Swapping side chains on a minibinder for a bacterial thioesterase

The starting design is a 64-residue minibinder that lays two helices and their adjoining loops against a bacterial thioesterase.

Target sequence: MANETATYRGWKKLPDNRLGHALFSVGMIARVPYFGTVVPNVVRLEPGLCEVTAPKWFGIHNHLGTFHAIAACNLAEVAMGMLSEATVPTSHRWIPKAMNVQYLAKAESGLRAVAKLERIPDFAAVTEGTEMVVPISIYDKHGVEVVHADITTWVTPK

Starting binder: DEDFFFSKEAIKKIGQIGEKLLEKRGLDFEDAFEDFVDPDDPIGLIVFKVAMEAAKIYFKEKNQ

Predicted starting complex, target first:
């Protein structure tokens, strides 16, 4: 609690239902309007894990009728950012450093991004800086992984 | 709280406005989140719009 971000404390104050998730997501968009371009809805958030959905709509798909590749990358950024807000303590700061993306299949529906760490770093041991690689798997409505991204963050003490 | 949107008072009041708006539409919003979330779920999309509307109503009233 003392080392938790205001963002993660806000998540925990909201009910774990459709309305609570939507209220959190609206607050996130108000703080980071660019995320709003994919209409993100955060549905799960805890240390080391974030799940975010994005619907398919006219403004998000490309001329071929599939979810735009760059919009999927924006969704990956949302998932990484919220995971980092739930995971990195306020004693440290984080910033995205790199993204590696693979487009694995056609994205014909809305998407669900799952960012999940295998292991949460011991931030007390981070005195200069370290990389925290956040893997994100993005699935279509049928559970098919259509995009995979690894976002490298740079975590430093404040 | 350091965030203008997440104060305990704001959460409570915006939530109450949102619940009233959903009740008027006859929509169930108390379903627990499940592992099988359809990103294109029309109920979820309506709830998202209602959350935006509730926040707008709250901040408009606060700025009178």
């Amino acid at each position: 609690m003392a080392n938790e971000t205001a963002t993660y404390r806000g998540w925990k104050k909201l009910p774990d239902n459709r309305l609570g998730h939507a209220l959190f997501s609206v607050g996130m968009i108000a703080r980071v309007p660019y995320f709003g371009t994919v209409v993100p809805n955060v549905v799960r958030l805890e240390p080391g894990l974030c799940e975010v959905t994005a619907p398919k709509w006219f403004g998000i798909h490309n001329h071929l009728g599939t979810f735009h590749a760059i919009a999927a990358c924006n969704l990956a950024e949302v998932a990484m950012g919220m995971l980092s807000e739930a995971t990195v303590p306020t004693s440290h700061r984080w910033i995205p450093k790199a993204m590696n993306v693979q487009y694995l299949a056609k994205a014909e529906s809305g998407l669900r991004a799952v960012a999940k760490l295998e292991r949460i770093p011991d931030f007390a041991a981070v005195t200069e800086g370290t990389e925290m690689v956040v893997p994100i798997s993005i699935y279509d409505k049928h559970g098919v992984e259509v995009v995979h991204a690894d976002i490298t963050t740079w975590v430093t003490p404040k | 709280d350091e965030d203008f949107f997440f104060s305990k008072e704001a959460i409570k009041k915006i939530g109450q406005i949102g619940e009233k708006l959903l009740e008027k539409r006859g929509l169930d919003f108390e379903d627990a989140f499940e592992d099988f979330v359809d990103p294109d779920d029309p109920i979820g999309l309506i709830v998202f719009k209602v959350a935006m509307e509730a926040a707008k109503i709250y901040f408009k009233e606060k700025n009178q």

The binder's second helix rests on a largely hydrophobic stretch of the target that includes Leu19, Ala22, Leu23 and Val26. Its opening loop sets phenylalanines against target Gly27, while the acidic loop between its helices reaches target Arg18 and Gly110. All structures and outcomes here are a model's predictions, and none comes from a laboratory measurement. Each mutant is made from the best design so far, called the baseline, and compared with it.

The first swap, D40S, replaces an aspartate that hydrogen bonds to the target backbone at Lys56 and Gly110. Predicted affinity falls. The mutant cannot be placed with confidence, but serine may be too short to keep both bonds.

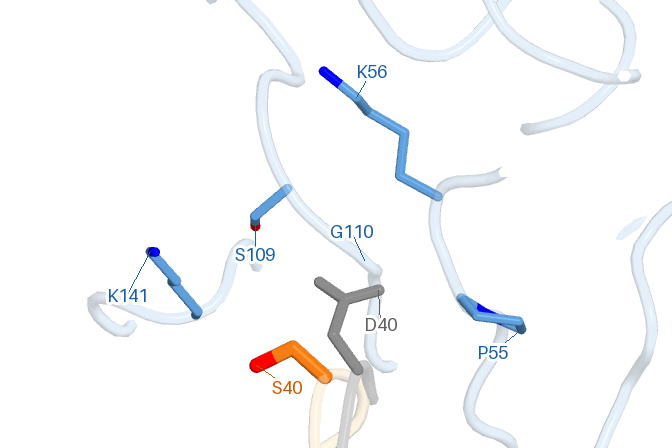
D40S near target Lys56 and Gly110, with the old side chain in gray, the new one in orange and target residues in blue. Only one of the repeated predictions is pictured each time, with dashes for its possible hydrogen bonds; the text follows the consensus of the predictions, so the two can differ.

V47R changes a second-helix valine that lies against target Arg18 and Leu19. This lowers predicted affinity and leaves the binding position uncertain. A long, positive side chain probably sits poorly beside the target's own arginine.

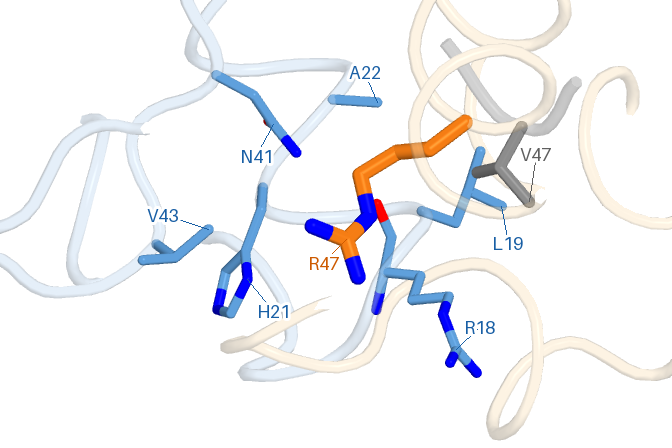
V47R, laid onto the earlier design's pose, beside target Arg18 and Leu19.

G44Q and F48S come together in the second helix. Gly44 only grazes target Arg18, while Phe48 presses against target Ala22, Ile29, Val39 and Asn41. Predicted affinity rises sharply, and this mutant becomes the baseline. Gln44 hydrogen bonds to the backbone of target Arg18 and lies against that residue and Asn41, while Ser48 makes little contact. Binder Asp31 loses its salt bridge to Arg18. The gain could reflect glutamine's reach, relief from a bulky ring, or both.

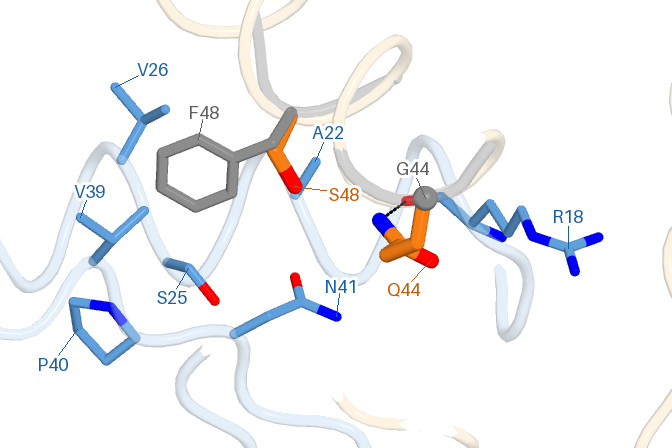
G44Q and F48S with target Arg18, Ala22 and Asn41.

In the opening loop, F5Y adds a hydroxyl to the ring resting on target Gly27. Predicted affinity holds steady, so the baseline keeps Phe5. Tyrosine meets target Ala30 instead, apparently an even trade.

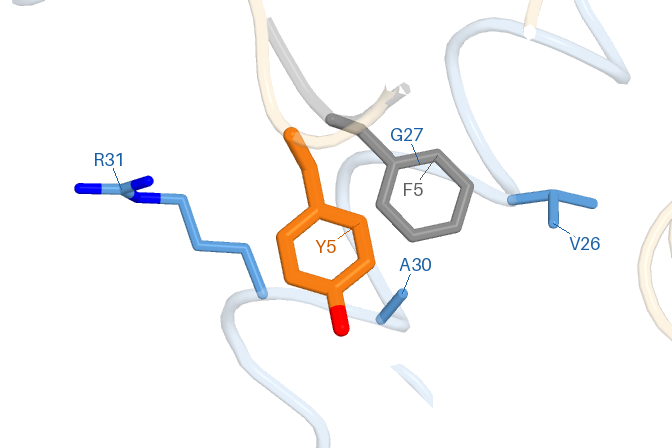
F5Y near target Gly27 and Ala30.

F33V shrinks a middle-loop residue that, in this baseline, just brushes target Asp16. Predicted affinity rises, and the swap is kept. Val33 nestles against target Asn17, Arg18 and His21, suggesting that a compact hydrophobic group fits here more easily than a ring.

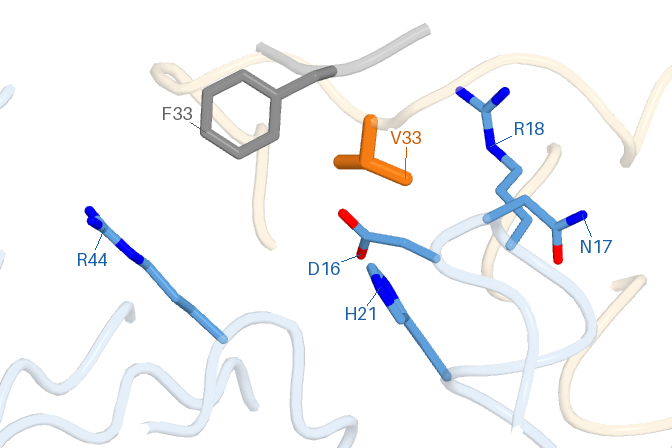
F33V with target Asp16, Asn17, Arg18 and His21.

In the first helix, I11Y replaces an isoleucine now in faint contact with target Leu14. The result is a rise in predicted affinity, and Tyr11 joins the baseline. Its ring spans target Leu14, Leu23 and Phe24, probably burying more hydrophobic surface. Elsewhere, binder Ile14 reaches target Leu23, and binder Phe4 and Phe29 gain backbone hydrogen bonds.

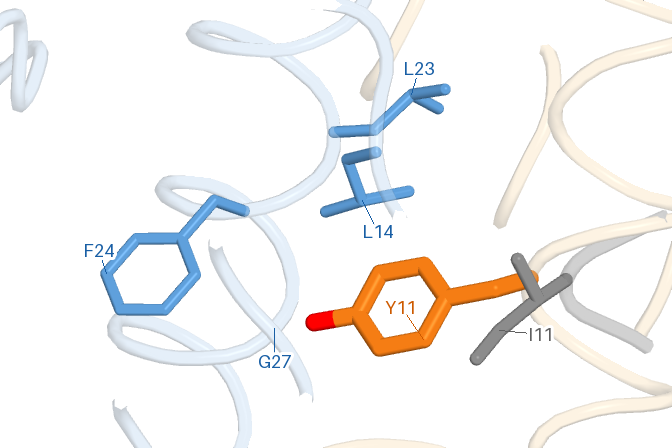
I11Y beside target Leu14, Leu23 and Phe24.

The next mutant pairs I14L with Q44S, changing both the isoleucine on target Leu23 and the glutamine on target Arg18 and Asn41. Predicted affinity falls steeply. Leu14 hardly reaches its partner, and Ser44 hydrogen bonds to Arg18 but lacks glutamine's packing and backbone bond. Either loss could be responsible.

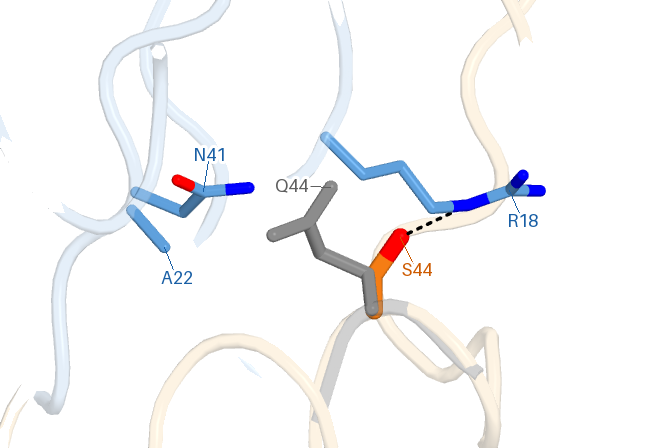
Q44S with target Arg18, Ala22 and Asn41.

A51L enlarges a second-helix alanine facing target Ala22. A large fall in predicted affinity follows. Leu51 touches more of the target, adding Leu23 and Val26, but binder Phe4 and Phe5 lose contacts. The extra bulk may shift the binder at the expense of its opening loop.

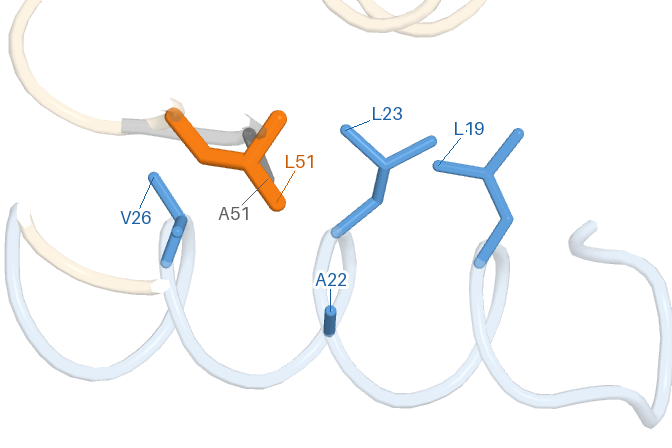
A51L facing target Ala22, Leu23 and Val26.

D41R reverses the charge of a loop residue that forms a salt bridge with target Arg18. Predicted affinity falls a long way. Arg41 finds no lasting partner, and binder Val33 also slips off Arg18. Trading attraction for repulsion is the likely cause.

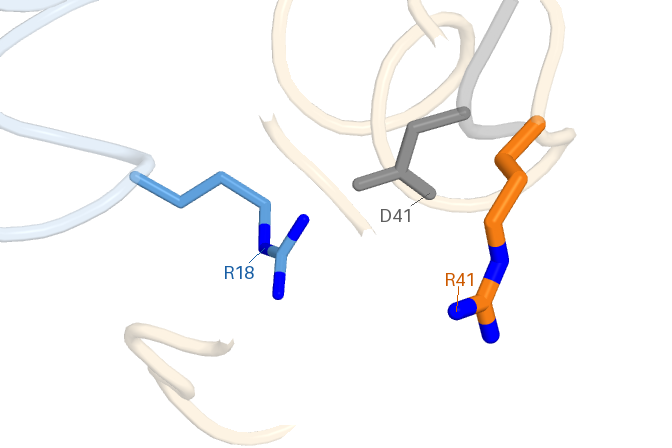
D41R next to target Arg18.

P39E and K56I are made together. Binder Pro39 sits against target Thr53, Gly110, Leu111 and Lys141, whereas binder Lys56 has no stable contact. Predicted affinity falls markedly. Glu39 keeps most of proline's partners and adds a salt bridge to target Arg112, while Ile56 stays out of contact. Binder Ile14 and Leu22 lose their packing. Proline's rigidity may matter, though the two swaps cannot be separated.

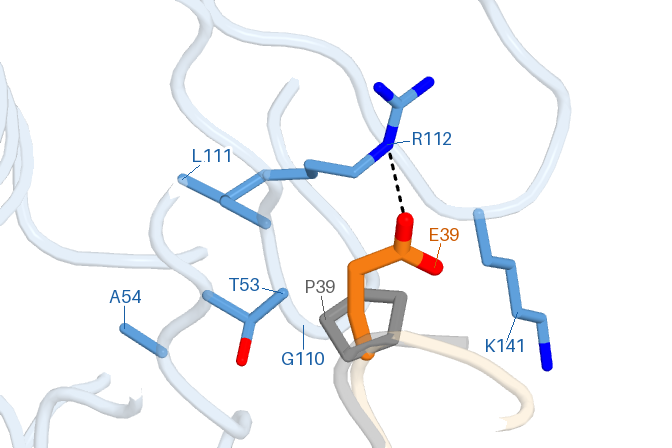
P39E among target Thr53, Gly110, Leu111 and Arg112.

M52E puts a charge on the second helix where methionine touches target Val26 and Ile29. There is little change in predicted affinity, and Met52 stays. Glutamate only skims Val26, so the methionine's packing seems to contribute little.

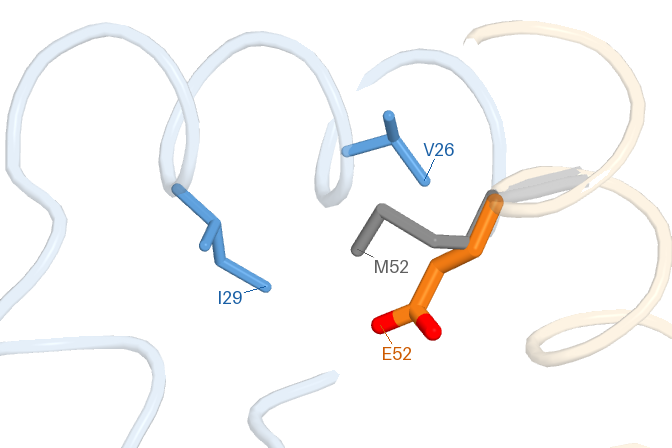
M52E near target Val26 and Ile29.

Q44M with A51Y replaces the glutamine bonded to target Arg18 and the alanine on target Ala22. Predicted affinity falls heavily, and no reliable arrangement emerges. Methionine cannot donate glutamine's hydrogen bond, and tyrosine is bulkier than the leucine already tried at position 51, so both are plausible causes.

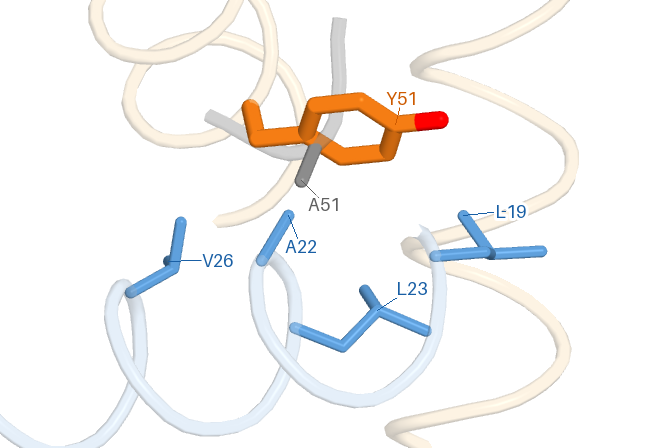
A51Y with target Leu19, Ala22, Leu23 and Val26.

F5E and V33S make two hydrophobic residues polar. By now Phe5 touches target Phe24, Gly27, Met28, Arg31 and Met82, and Val33 touches target Asn17, Arg18 and His21. The pair lowers predicted affinity. Glu5 merely grazes Arg31 and Ser33 has no settled partner, which points to lost hydrophobic packing at one or both sites.

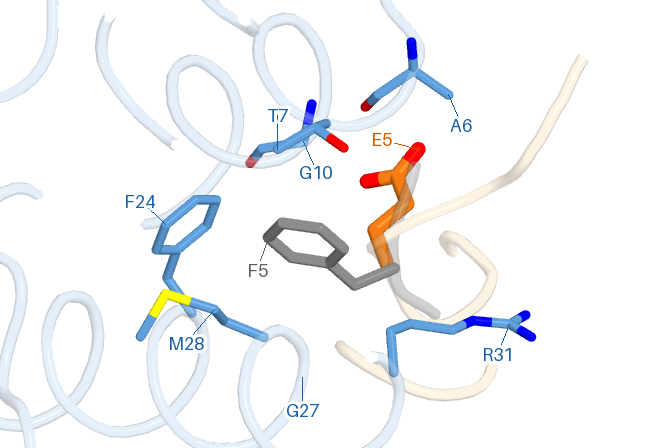
F5E near target Phe24, Gly27, Met28 and Arg31.

F29M and D40H both alter the middle loop. Phe29 leans on target Leu19 and bonds through its backbone to target Asn17, while Asp40 holds the target backbone at Lys56 and Gly110. Predicted affinity falls sharply. Met29 still touches Leu19 and His40 rests on target Ser109, Gly110 and Lys141, but those hydrogen bonds are gone. Given D40S, losing the aspartate is a likely contributor.

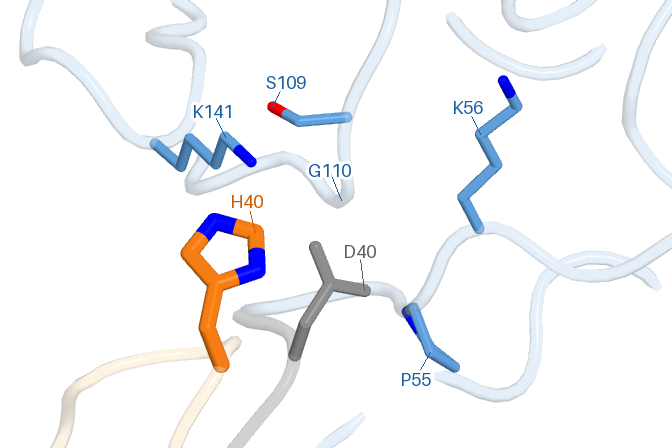
D40H with target Lys56, Ser109, Gly110 and Lys141.

F29V changes that same phenylalanine on target Leu19, this time alone. Predicted affinity is about level, and the swap is not kept. Val29 retains the backbone bond to target Asn17 and leans on target Arg18, so the ring appears dispensable.

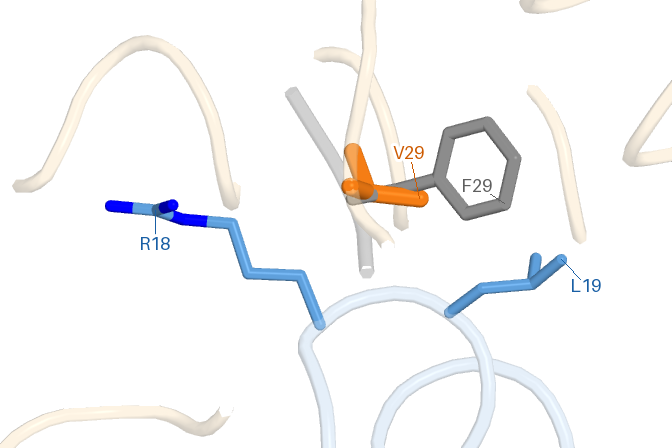
F29V beside target Arg18 and Leu19.

F29P replaces the ring on target Leu19 again, alongside D31E, which lengthens an aspartate in glancing contact with target Asn17 and Arg18. Predicted affinity rises, and both swaps enter the baseline. Pro29 makes little contact, but Glu31 engages Arg18 through packing, a salt bridge and a hydrogen bond between backbones. Binder Gln44 gains another bond to that arginine. The longer acid may be responsible, or proline may help by shaping the loop.

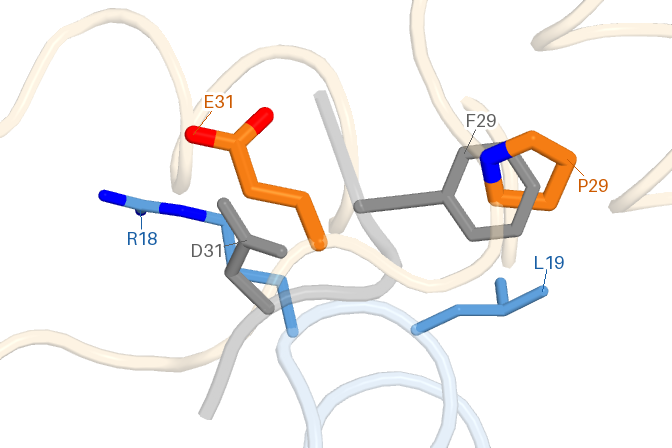
F29P and D31E beside target Arg18 and Leu19.

D3E lengthens an acid near the binder's N-terminus that currently has no consistent partner. Predicted affinity is essentially unchanged, so Asp3 remains. Glu3 only brushes target Ala6, as might be expected at the edge of an interface.

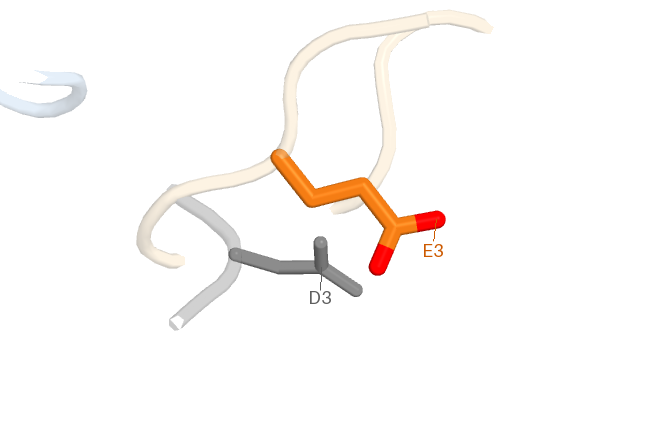
D3E, with no target residue close enough to be drawn.

F5L and P39D change the ring lying on target Phe24, Met28 and their neighbors, and the proline against target Thr53 and Leu111. Predicted affinity falls far below the baseline. The mutant has no trustworthy placement, so contacts cannot explain the result, although earlier pairs that removed this ring or this proline also fared worse.

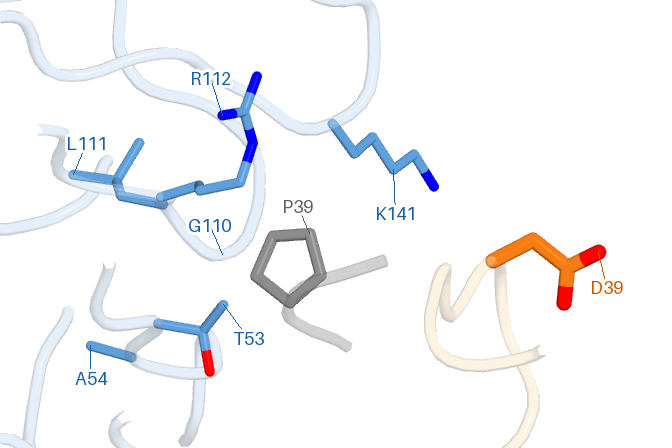
P39D, laid onto the earlier design's pose, near target Thr53, Gly110 and Leu111.

The best design overall carries I11Y, F29P, D31E, F33V, G44Q and F48S. Its predicted affinity is far above that of the start, and its interface is modelled with confidence.

Final binder: DEDFFFSKEAYKKIGQIGEKLLEKRGLDPEEAVEDFVDPDDPIQLIVSKVAMEAAKIYFKEKNQ

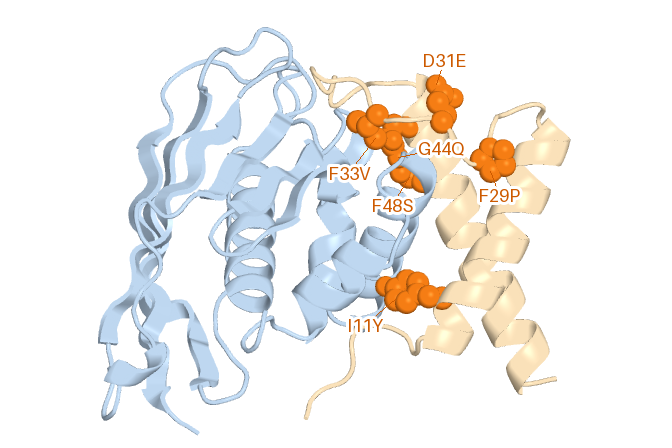
The whole final complex, with the target in pale blue, the binder in pale orange and side chains that differ from the start as orange spheres.

The predictions favor a binder that surrounds target Arg18. Binder Glu31 and Asp41 supply negative charge, Gln44 supplies hydrogen bonds, and Val33, Ile43 and Val47 supply hydrophobic packing. Glu31 was tested only with Pro29, and Gln44 arrived with the small Ser48, so the evidence supports them as pairs. On the target's hydrophobic helical surface, the predictions favor aromatic rings at binder positions 5 and 11 and a small alanine at 51. Near target Gly110, they favor an aspartate at binder position 40 to accept backbone hydrogen bonds, and probably a proline at 39.

Binder positions 3, 29 and 52 look more forgiving. The changes to avoid are positive charge at 41 or 47, bulk at 51 and loss of the aspartate at 40. Paired swaps also argue against replacing Gln44 or Pro39, or giving up hydrophobic packing at 5 and 33.